# Antibody variants against the RimO TRAM domain

A histidine on a β-strand, just past a pair of glycines, marks the binding site on the TRAM domain of *Flavobacterium psychrophilum* RimO, the ribosomal protein uS12 methylthiotransferase. Around it lie hydrophobic side chains and many acidic ones.

Target sequence: QEKLGQTFRCIIDRKEGGHFVGRTEFDSPDVDNEVLIDATKHYVKTGEFVNIKIIEATEFDLYGEPA

Starting antibody Fv, with heavy and light variable domains: VH: EVQLVQSGAEVKKPGSSVKVSCKASGYTFTKYAISWVRQAPGQGLEWMGEILPEDGRAYYAQKFQGRVTITADESTSTAYMELSSLRSEDTAVYYCARVELSFFYIDYWGQGTLVTVSS VL: NFMLTQPHSVSESPGKTVTISCTRSSGSIGRSFVQWYQQRPGSAPTTVIYRNNKRPSGVPDRFSGSIDSSSNSASLTISGLKTEDEADYYCQSSDRSLHAVVFGGGTKLTVL

Modelled complex:
């Protein structure tokens, strides 16, 4: 919730279910947030860091787009 | 205008299969998923599965795994749902529905296809 | 998987406000987005709320949605009830880890 509108440096782990899936560099050991990027609208390279603006959130998932 | 137009009603015998089509128009077919949802008479909505036409990958509800096959033909912008080994409890209206992929919600529904399974 | 529980029926008079609940059985309601669908008799469902509280174009602003962490539920609120609102209403949410889509059992709204 508090992360909406912010841009984070994220590493992209995989492509799954129409999305690229990654995580922020600021992951907590106690919390595992995944970052979802719509693969029908964007391309990001797996294994590389990319800046992602957060546009929506649920409890465990962040939705974003390349900044 | 987005439209999802399904094939007509079918009457089937137990043990047979049915294949329902869902022709999409008014949008870029590969940019959305197609979900299949059924509704038995007097009952609620039940998710069966979905397909992402871009990569052809389908996902199925556990209840239907092994009996349902969902496919898509990009060249005709048409999705298909095939249900095998039909039983009387499979009598239902079958809907296709378009899934917006950024946030995973249904935004448009087909008109429904009644499949009646009777001996 | 989880279940979404709705009351079987609710009723209210024209002009009044009704709230339909949708309670999640396990896991937090805030894990994923909640949608609401309206289905009039003999018709396909239509989407009236998506992403918890957003209205598609053409849906009147008297329809609103909310979620509540403390009761682990979602609510559809319809104010200024009209006889045309008489329909079945379904909530829906999902579980991304299981790739499962779950509908509530449905609520029949009667406008008396």
């Amino acid at each position: 919730q508090e992360k909406l509108g912010q841009t984070f440096r994220c590493i992209i782990d995989r492509k799954e279910g129409g999305h690229f899936v990654g995580r922020t560099e600021f992951d907590s050991p106690d919390v595992d947030n995944e970052v979802l990027i719509d693969a029908t609208k964007h391309y990001v390279k797996t294994g590389e860091f990319v800046n992602i603006k957060i546009i929506e959130a649920t409890e465990f998932d962040l939705y974003g787009e390349p900044a | 205008e987005v439209q999802l137009v399904q094939s007509g009603a079918e009457v089937k015998k137990p043990g047979s299969s049915v294949k329902v089509s869902c022709k999409a128009s008014g949008y870029t077919f590969t940019k959305y998923a197609i979900s299949w949802v059924r509704q038995a008479p007097g009952q609620g909505l039940e998710w069966m599965g979905e397909i992402l036409p871009e990569d052809g990958r389908a996902y199925y509800a556990q209840k239907f795994q092994g009996r349902v096959t969902i496919t898509a033909d990009e060249s005709t912008s048409t999705a298909y749902m095939e249900l095998s080994s039909l039983r009387s409890e499979d009598t239902a209206v079958y809907y296709c529905a378009r899934v917006e992929l950024s946030f995973f919600y249904i935004d448009y529904w087909g008109q429904g296809t009644l499949v009646t399974v009777s001996s | 998987n989880f279940m979404l529980t709705q009351p079987h029926s609710v009723s209210e008079s024209p002009g009044k406000t009704v709230t339909i609940s949708c309670t999640r059985s396990s896991g937090s309601i805030g894990r994923s987005f909640v949608q609401w669908y309206q289905q009039r008799p003999g018709s396909a469902p239509t989407t009236v709320i998506y992403r918890n509280n957003k209205r598609p174009s053409g849906v009147p602003d008297r329809f609103s949605g909310s979620i509540d962490s403390s009761s682990n539920s979602a609510s559809l609120t319809i104010s200024g009830l009209k006889t045309e609102d008489e329909a079945d209403y379904y909530c829906q949410s999902s579980d991304r880890s299981l790739h499962a889509v779950v509908f509530g059992g449905g609520t029949k709204l009667t406008v008396l």

All structures and binding changes described here were predicted by a computational model, and none was measured. Each round mutated the running best and was compared with it. Numbering runs sequentially along each chain, and antibody residues are marked heavy or light.

## Round 1: heavy Ser102→Leu and light Gly30→Ile

Heavy Ser102, in CDR-H3, hydrogen-bonded through its backbone to target His19 and Asp38, and through its hydroxyl to Asp38 and Lys41. Light Gly30, in CDR-L1, bonded backbone to backbone with target Glu59. Given both mutations, predicted binding dropped.

The variant could not be placed reliably on the target. Bulk at either close approach may have interfered, but the effects could not be separated. The starting design remained the running best.

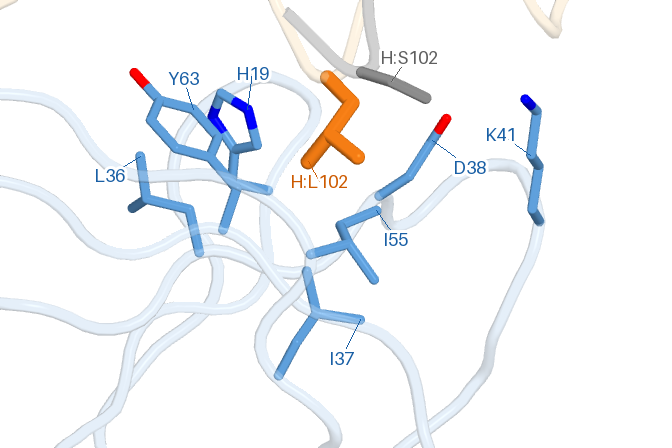
Heavy Ser102→Leu, with the old side chain gray, the new one orange, and target residues including His19, Asp38 and Lys41 blue. In every panel, a dashed line is a polar contact in that particular model; the text follows the consensus of the predictions, so the two can differ.

## Round 2: heavy Lys31→Asn and light Ser32→His

Heavy Lys31, in CDR-H1, rested against target Thr40, while light Ser32, in CDR-L1, only grazed target Thr58. This variant's computed binding was far weaker than that of the running best.

No dependable complex emerged, so contacts could not explain the loss or assign it to either mutation. Neither was kept.

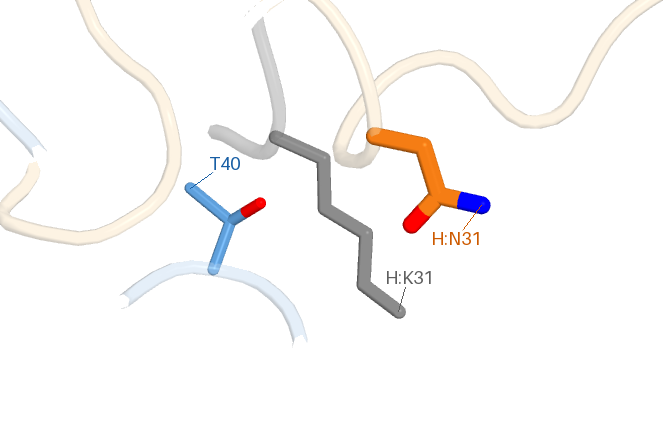
Heavy Lys31→Asn beside target Thr40.

## Round 3: heavy Tyr105→Glu

Heavy Tyr105, in CDR-H3, had no consistent contact with the target. Set against the running best, the glutamate variant came out ahead in predicted affinity and was carried forward.

The glutamate made no lasting contact either, but other residues shifted. Heavy Lys31 moved from target Thr40 to Lys41, gaining a backbone hydrogen bond, and heavy Glu54 settled against Thr40. Heavy Leu52 left target Gly17, and heavy Ser102 lost its backbone bond to target Asp38. The benefit may have come indirectly, through loop shape, though these contacts did not establish that.

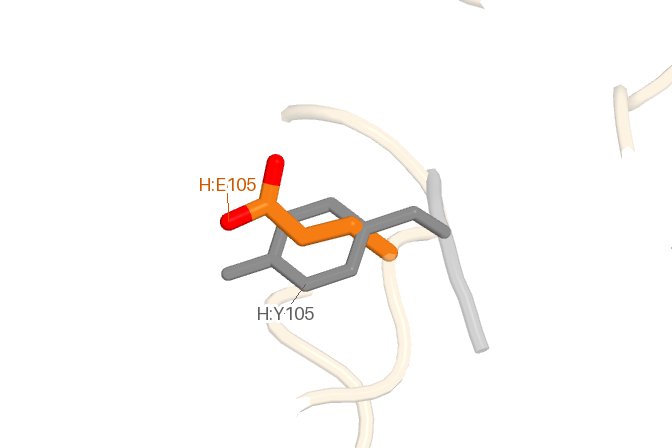
Heavy Tyr105→Glu, with no target residue near enough to draw.

## Round 4: heavy Glu54→Val and heavy Arg57→Ser

In CDR-H2, heavy Glu54 lay against target Thr40, and heavy Arg57 had no regular partner on the target. According to the prediction, the pair made the antibody better at holding the target, and both mutations joined the running best.

Valine kept the Thr40 contact, while serine stayed unengaged. Heavy Leu52 also met Thr40, heavy Asp55 formed a salt bridge with target Lys15, and heavy Tyr59 reached target Gly17. Valine may suit the threonine's methyl group better than a charged residue does, but neither mutation was tested alone.

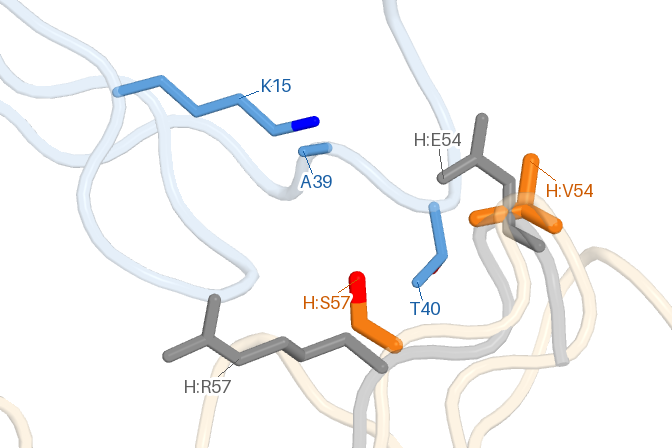
Heavy Glu54→Val and heavy Arg57→Ser with target Lys15, Ala39 and Thr40.

## Round 5: heavy Glu100→Asp

Heavy Glu100, in CDR-H3, formed a salt bridge with target Lys41 while sitting near the like charge of Asp38. With the shorter acid, modelled binding stayed about level.

Aspartate preserved both the attraction and the repulsion. Elsewhere, gains such as heavy Phe103 against target Ile55 may have offset losses such as the bridge from heavy Asp55 to target Lys15. Glutamate was retained.

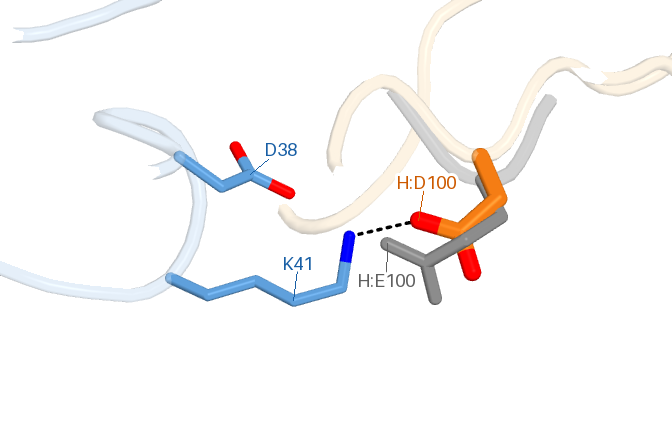
Heavy Glu100→Asp with target Asp38 and Lys41.

## Round 6: light Arg31→Leu

Light Arg31, in CDR-L1, lay against target Phe60. The leucine variant was predicted to bind more weakly than the running best and was set aside.

Leucine still touched Phe60, so a hydrophobic contact alone seemed insufficient. Arginine's positive charge probably suited a target loop where Glu59 and Asp61 flank the ring.

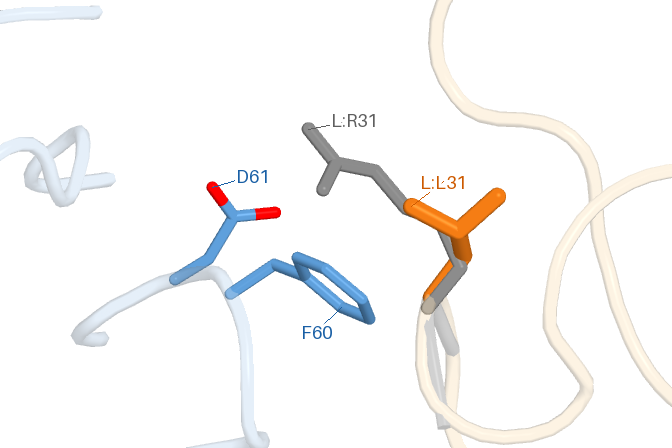
Light Arg31→Leu with target Phe60 and Asp61.

## Round 7: heavy Leu52→Val

Heavy Leu52, in CDR-H2, leaned on target Thr40. The valine variant's computed affinity came out behind that of the running best, so leucine stayed.

Valine scarcely reached Thr40, and heavy Tyr59 lost contact with target Gly17. The shorter side chain likely loosened this loop's fit.

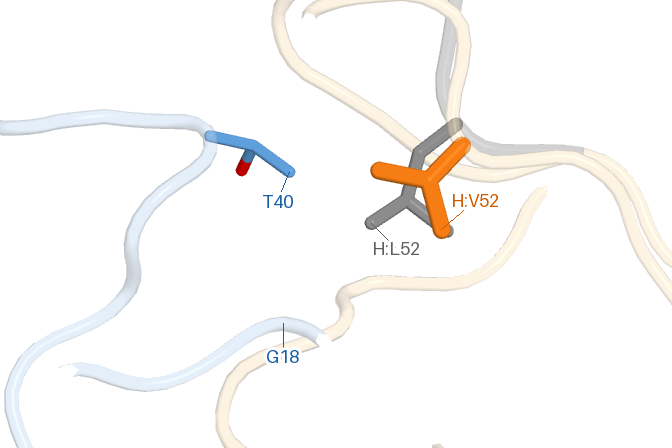
Heavy Leu52→Val with target Gly18 and Thr40.

## Round 8: heavy Tyr59→Arg

Heavy Tyr59, also in CDR-H2, rested on target Gly17. By the prediction, arginine left the antibody about as good at holding the target, and the running best was unchanged.

Arginine only brushed Gly17. Heavy Phe103, heavy Phe104 and light His99 gained contacts with target Ile55, Leu36 and Glu16, respectively, while heavy Leu101 left target Thr40 and light Arg96 left target His19. These shifts may have cancelled out.

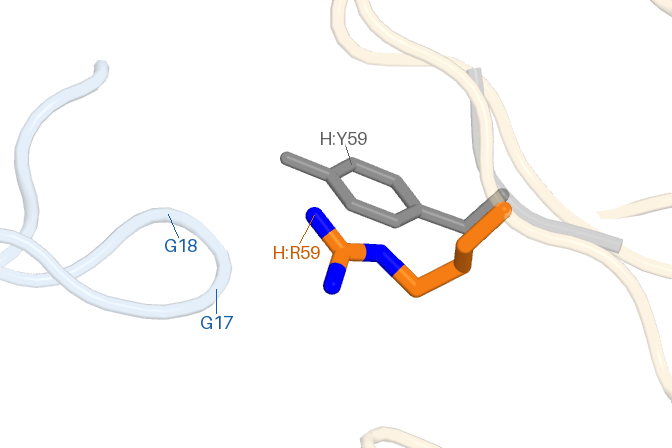
Heavy Tyr59→Arg with target Gly17 and Gly18.

## Round 9: heavy Glu100→Trp and light Phe33→Val

Heavy Glu100 paired with target Lys41 near Asp38, and light Phe33, in CDR-L1, covered target Glu56, Ala57, Thr58 and Tyr63. Given both mutations, predicted binding fell steeply, and the pair was discarded.

Tryptophan made only glancing contact with Asp38 and Lys41, as did valine with Thr58. Losing either the salt bridge or the broad aromatic contact could have been costly, and their shares were unresolved.

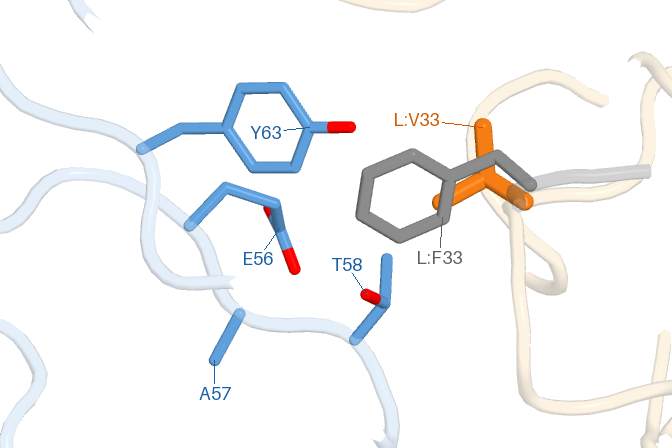
Light Phe33→Val with target Glu56, Ala57, Thr58 and Tyr63.

## Round 10: light Arg31→Tyr

Light Arg31 still lay against target Phe60. With tyrosine there, modelled binding was weaker than that of the running best, and arginine was kept.

Tyrosine maintained the Phe60 contact, as leucine had. That both aromatic and aliphatic replacements fell short strengthened the inference that positive charge mattered here.

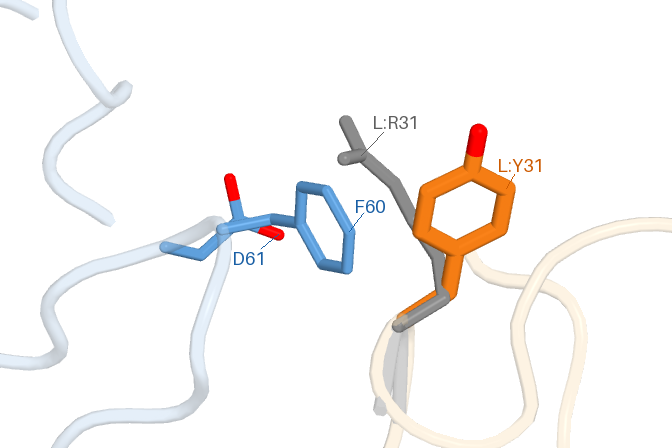
Light Arg31→Tyr with target Phe60 and Asp61.

## Round 11: heavy Val54→Gln and light Arg51→Lys

Heavy Val54 touched target Thr40, while light Arg51, in CDR-L2, lay along target Glu56 and formed a salt bridge with it. Against the running best, the variant's predicted affinity came out far behind, and neither mutation was adopted.

Glutamine kept Thr40 and added a hydrogen bond to the backbone of target Ala39, while lysine preserved arginine's interactions. The direct contacts therefore did not explain the drop. The cost may have fallen on neighbours, since heavy Leu101 lost target Thr40 and light Phe33 lost target Glu56 and Ala57. Either mutation could have been responsible.

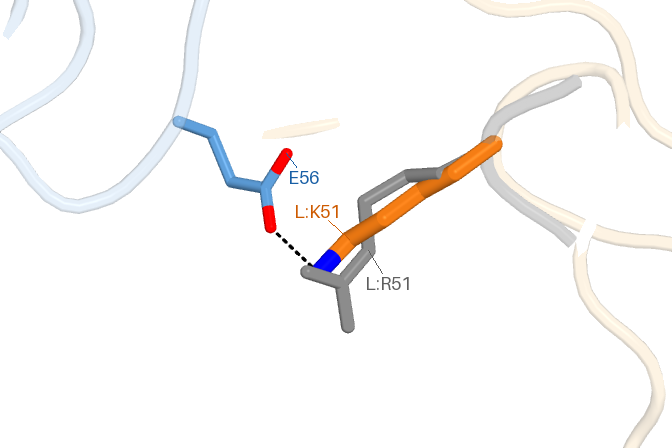
Light Arg51→Lys beside target Glu56.

## Round 12: heavy Ser102→Arg

Heavy Ser102 nestled against target Asp38, bonding to it through the hydroxyl and to both His19 and Asp38 through the backbone. According to the prediction, arginine made the antibody far worse at holding the target, so serine stayed.

Arginine kept the His19 bond, touched Asp38 and Ile55, and reached target Glu65 for a salt bridge. However, it lost the hydrogen bonds to Asp38 and brought positive charge near target Lys41. The new bridge apparently could not replace the close fit of a small polar residue.

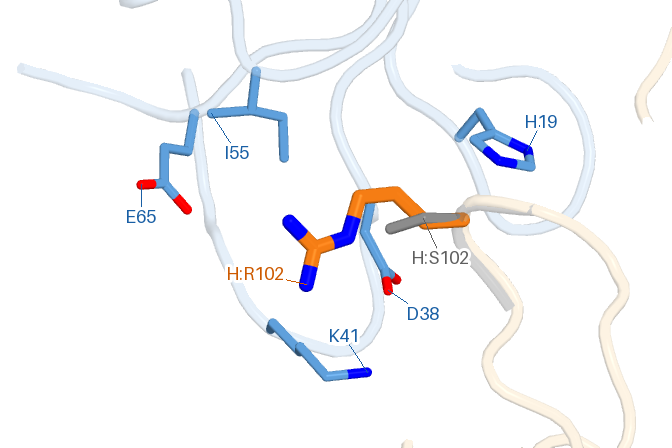
Heavy Ser102→Arg with target His19, Asp38, Lys41, Ile55 and Glu65.

## Round 13: light Phe33→Ser

The ring of light Phe33 spanned target Glu56, Ala57, Thr58 and Tyr63. Given serine, computed binding dropped sharply, and the mutation was rejected.

Serine found no stable contact. Light Arg51 no longer lay snugly on target Glu56, light Lys54 lost its salt bridge to that residue, and heavy Ser102 fitted less closely against target Asp38. The ring probably both covered the target and steadied surrounding contacts.

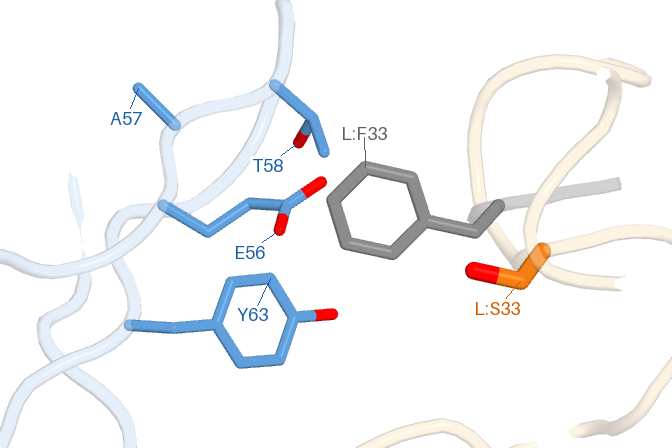
Light Phe33→Ser with target Glu56, Ala57, Thr58 and Tyr63.

## Round 14: light Ser97→Thr

Light Ser97, in CDR-L3, just skimmed target Glu16. The threonine variant's predicted binding was on par with that of the running best, which kept its place.

Threonine's contact was equally faint, suggesting that an extra methyl group mattered little at this edge of the interface.

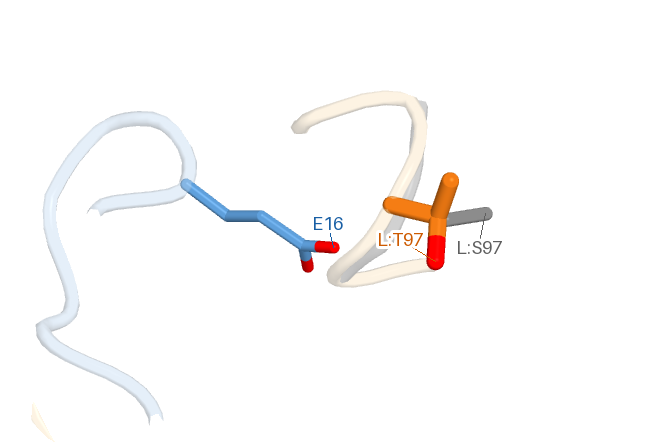
Light Ser97→Thr beside target Glu16.

## Round 15: heavy Phe103→Leu

Heavy Phe103, in CDR-H3, pressed against target Glu56 and Tyr63. In modelled affinity, the leucine variant trailed the running best and was not kept.

Leucine reached the same residues, but hydrogen bonds from heavy Leu101 to target His19 and from heavy Ser102 to target Asp38 disappeared, as did the bridge from light Lys54 to Glu56. The larger, flat ring may have held CDR-H3 in position for its polar contacts.

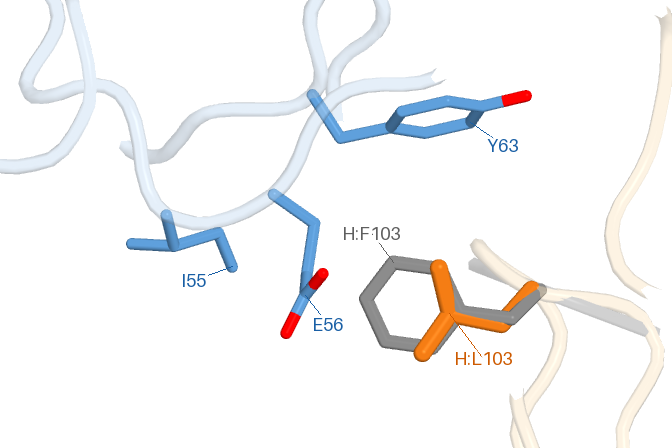
Heavy Phe103→Leu with target Ile55, Glu56 and Tyr63.

## Round 16: light Arg96→Asp

Light Arg96, in CDR-L3, formed salt bridges with target Glu16, Glu34 and Asp61, touched His19 and Leu36, and sat near the like charge of Arg14. Aspartate was predicted to make the antibody far worse at holding the target and was discarded.

No trustworthy binding arrangement emerged. A short carboxylate would probably be repelled by the surrounding acids and offer little surface to Leu36.

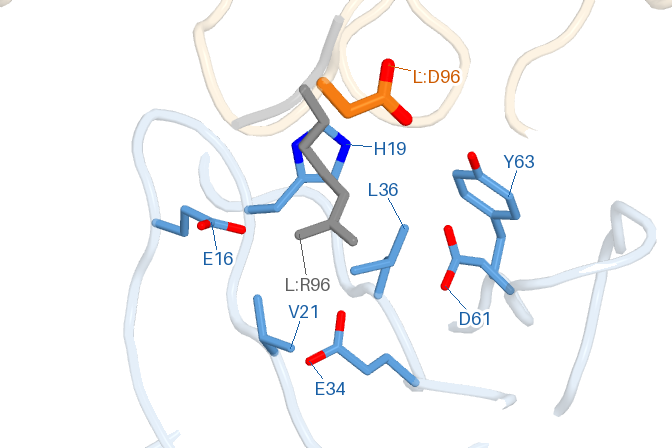
Light Arg96→Asp, laid onto the earlier design's pose, with target residues including Glu16, Glu34, Leu36 and Asp61.

## Round 17: light Arg96→Tyr

Light Arg96 still bridged the same target acids and touched His19 and Leu36, close to Arg14. Given tyrosine, predicted binding rose, and this variant became the running best.

The ring lay against target Val21 and Leu36, and tyrosine hydrogen-bonded to Glu34. Heavy Tyr59 gained a bond to the backbone of target Gly17, light His99 touched that glycine, and the backbone of light Arg31 bonded to target Thr58. Hydrophobic contact, a polar link to Glu34 and relief of the repulsion from Arg14 plausibly outweighed the lost salt bridges.

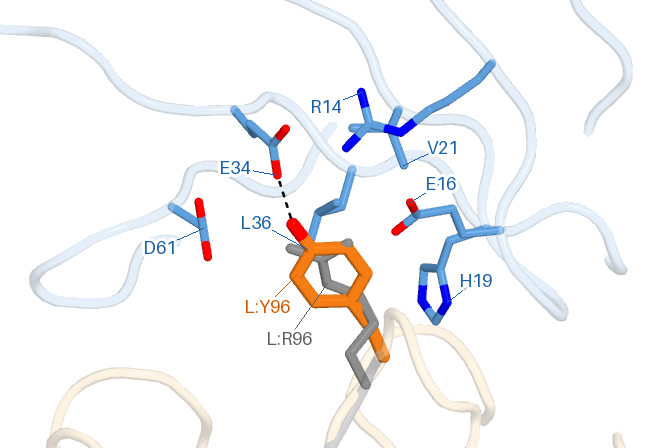
Light Arg96→Tyr with target residues including Arg14, Val21, Glu34 and Leu36.

## The combined design: heavy Glu54→Val, Arg57→Ser and Tyr105→Glu with light Arg96→Tyr

The best design overall carried the mutations of rounds 3, 4 and 17. It was predicted to bind far better than the starting antibody, and its interface was modelled with confidence.

Final sequence: VH: EVQLVQSGAEVKKPGSSVKVSCKASGYTFTKYAISWVRQAPGQGLEWMGEILPVDGSAYYAQKFQGRVTITADESTSTAYMELSSLRSEDTAVYYCARVELSFFEIDYWGQGTLVTVSS VL: NFMLTQPHSVSESPGKTVTISCTRSSGSIGRSFVQWYQQRPGSAPTTVIYRNNKRPSGVPDRFSGSIDSSSNSASLTISGLKTEDEADYYCQSSDYSLHAVVFGGGTKLTVL

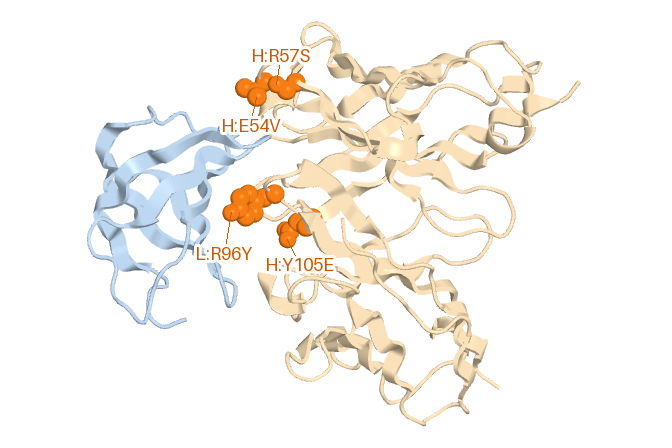
The whole final complex, with the target pale blue, the antibody pale orange, and side chains that differ from the start as orange spheres.

## What this target wants from a binder

In CDR-H3, the predictions favored backbone hydrogen bonds to target His19, a small hydroxyl side chain at heavy 102 for target Asp38, and an acid of either length at heavy 100 for target Lys41. They preferred aromatic rings at heavy 103 and light 33, over target Glu56 and Tyr63, and leucine's reach at heavy 52, beside target Thr40. Heavy Val54 and Ser57 were supported only as a pair, and the predicted benefit of heavy Glu105 had no direct contact behind it.

Charge preferences were local. Arginine was favored at light 31, where it ultimately touched target Phe60 and bridged to Asp61, and light Arg51 remained paired with target Glu56. At light 96, where target acids border Arg14 and the hydrophobic Val21 and Leu36, neutral tyrosine was preferred.

The predictions argued against an acid at light 96, bulk at heavy 102, uncharged replacements at light 31, and smaller side chains at light 33, heavy 52 or heavy 103.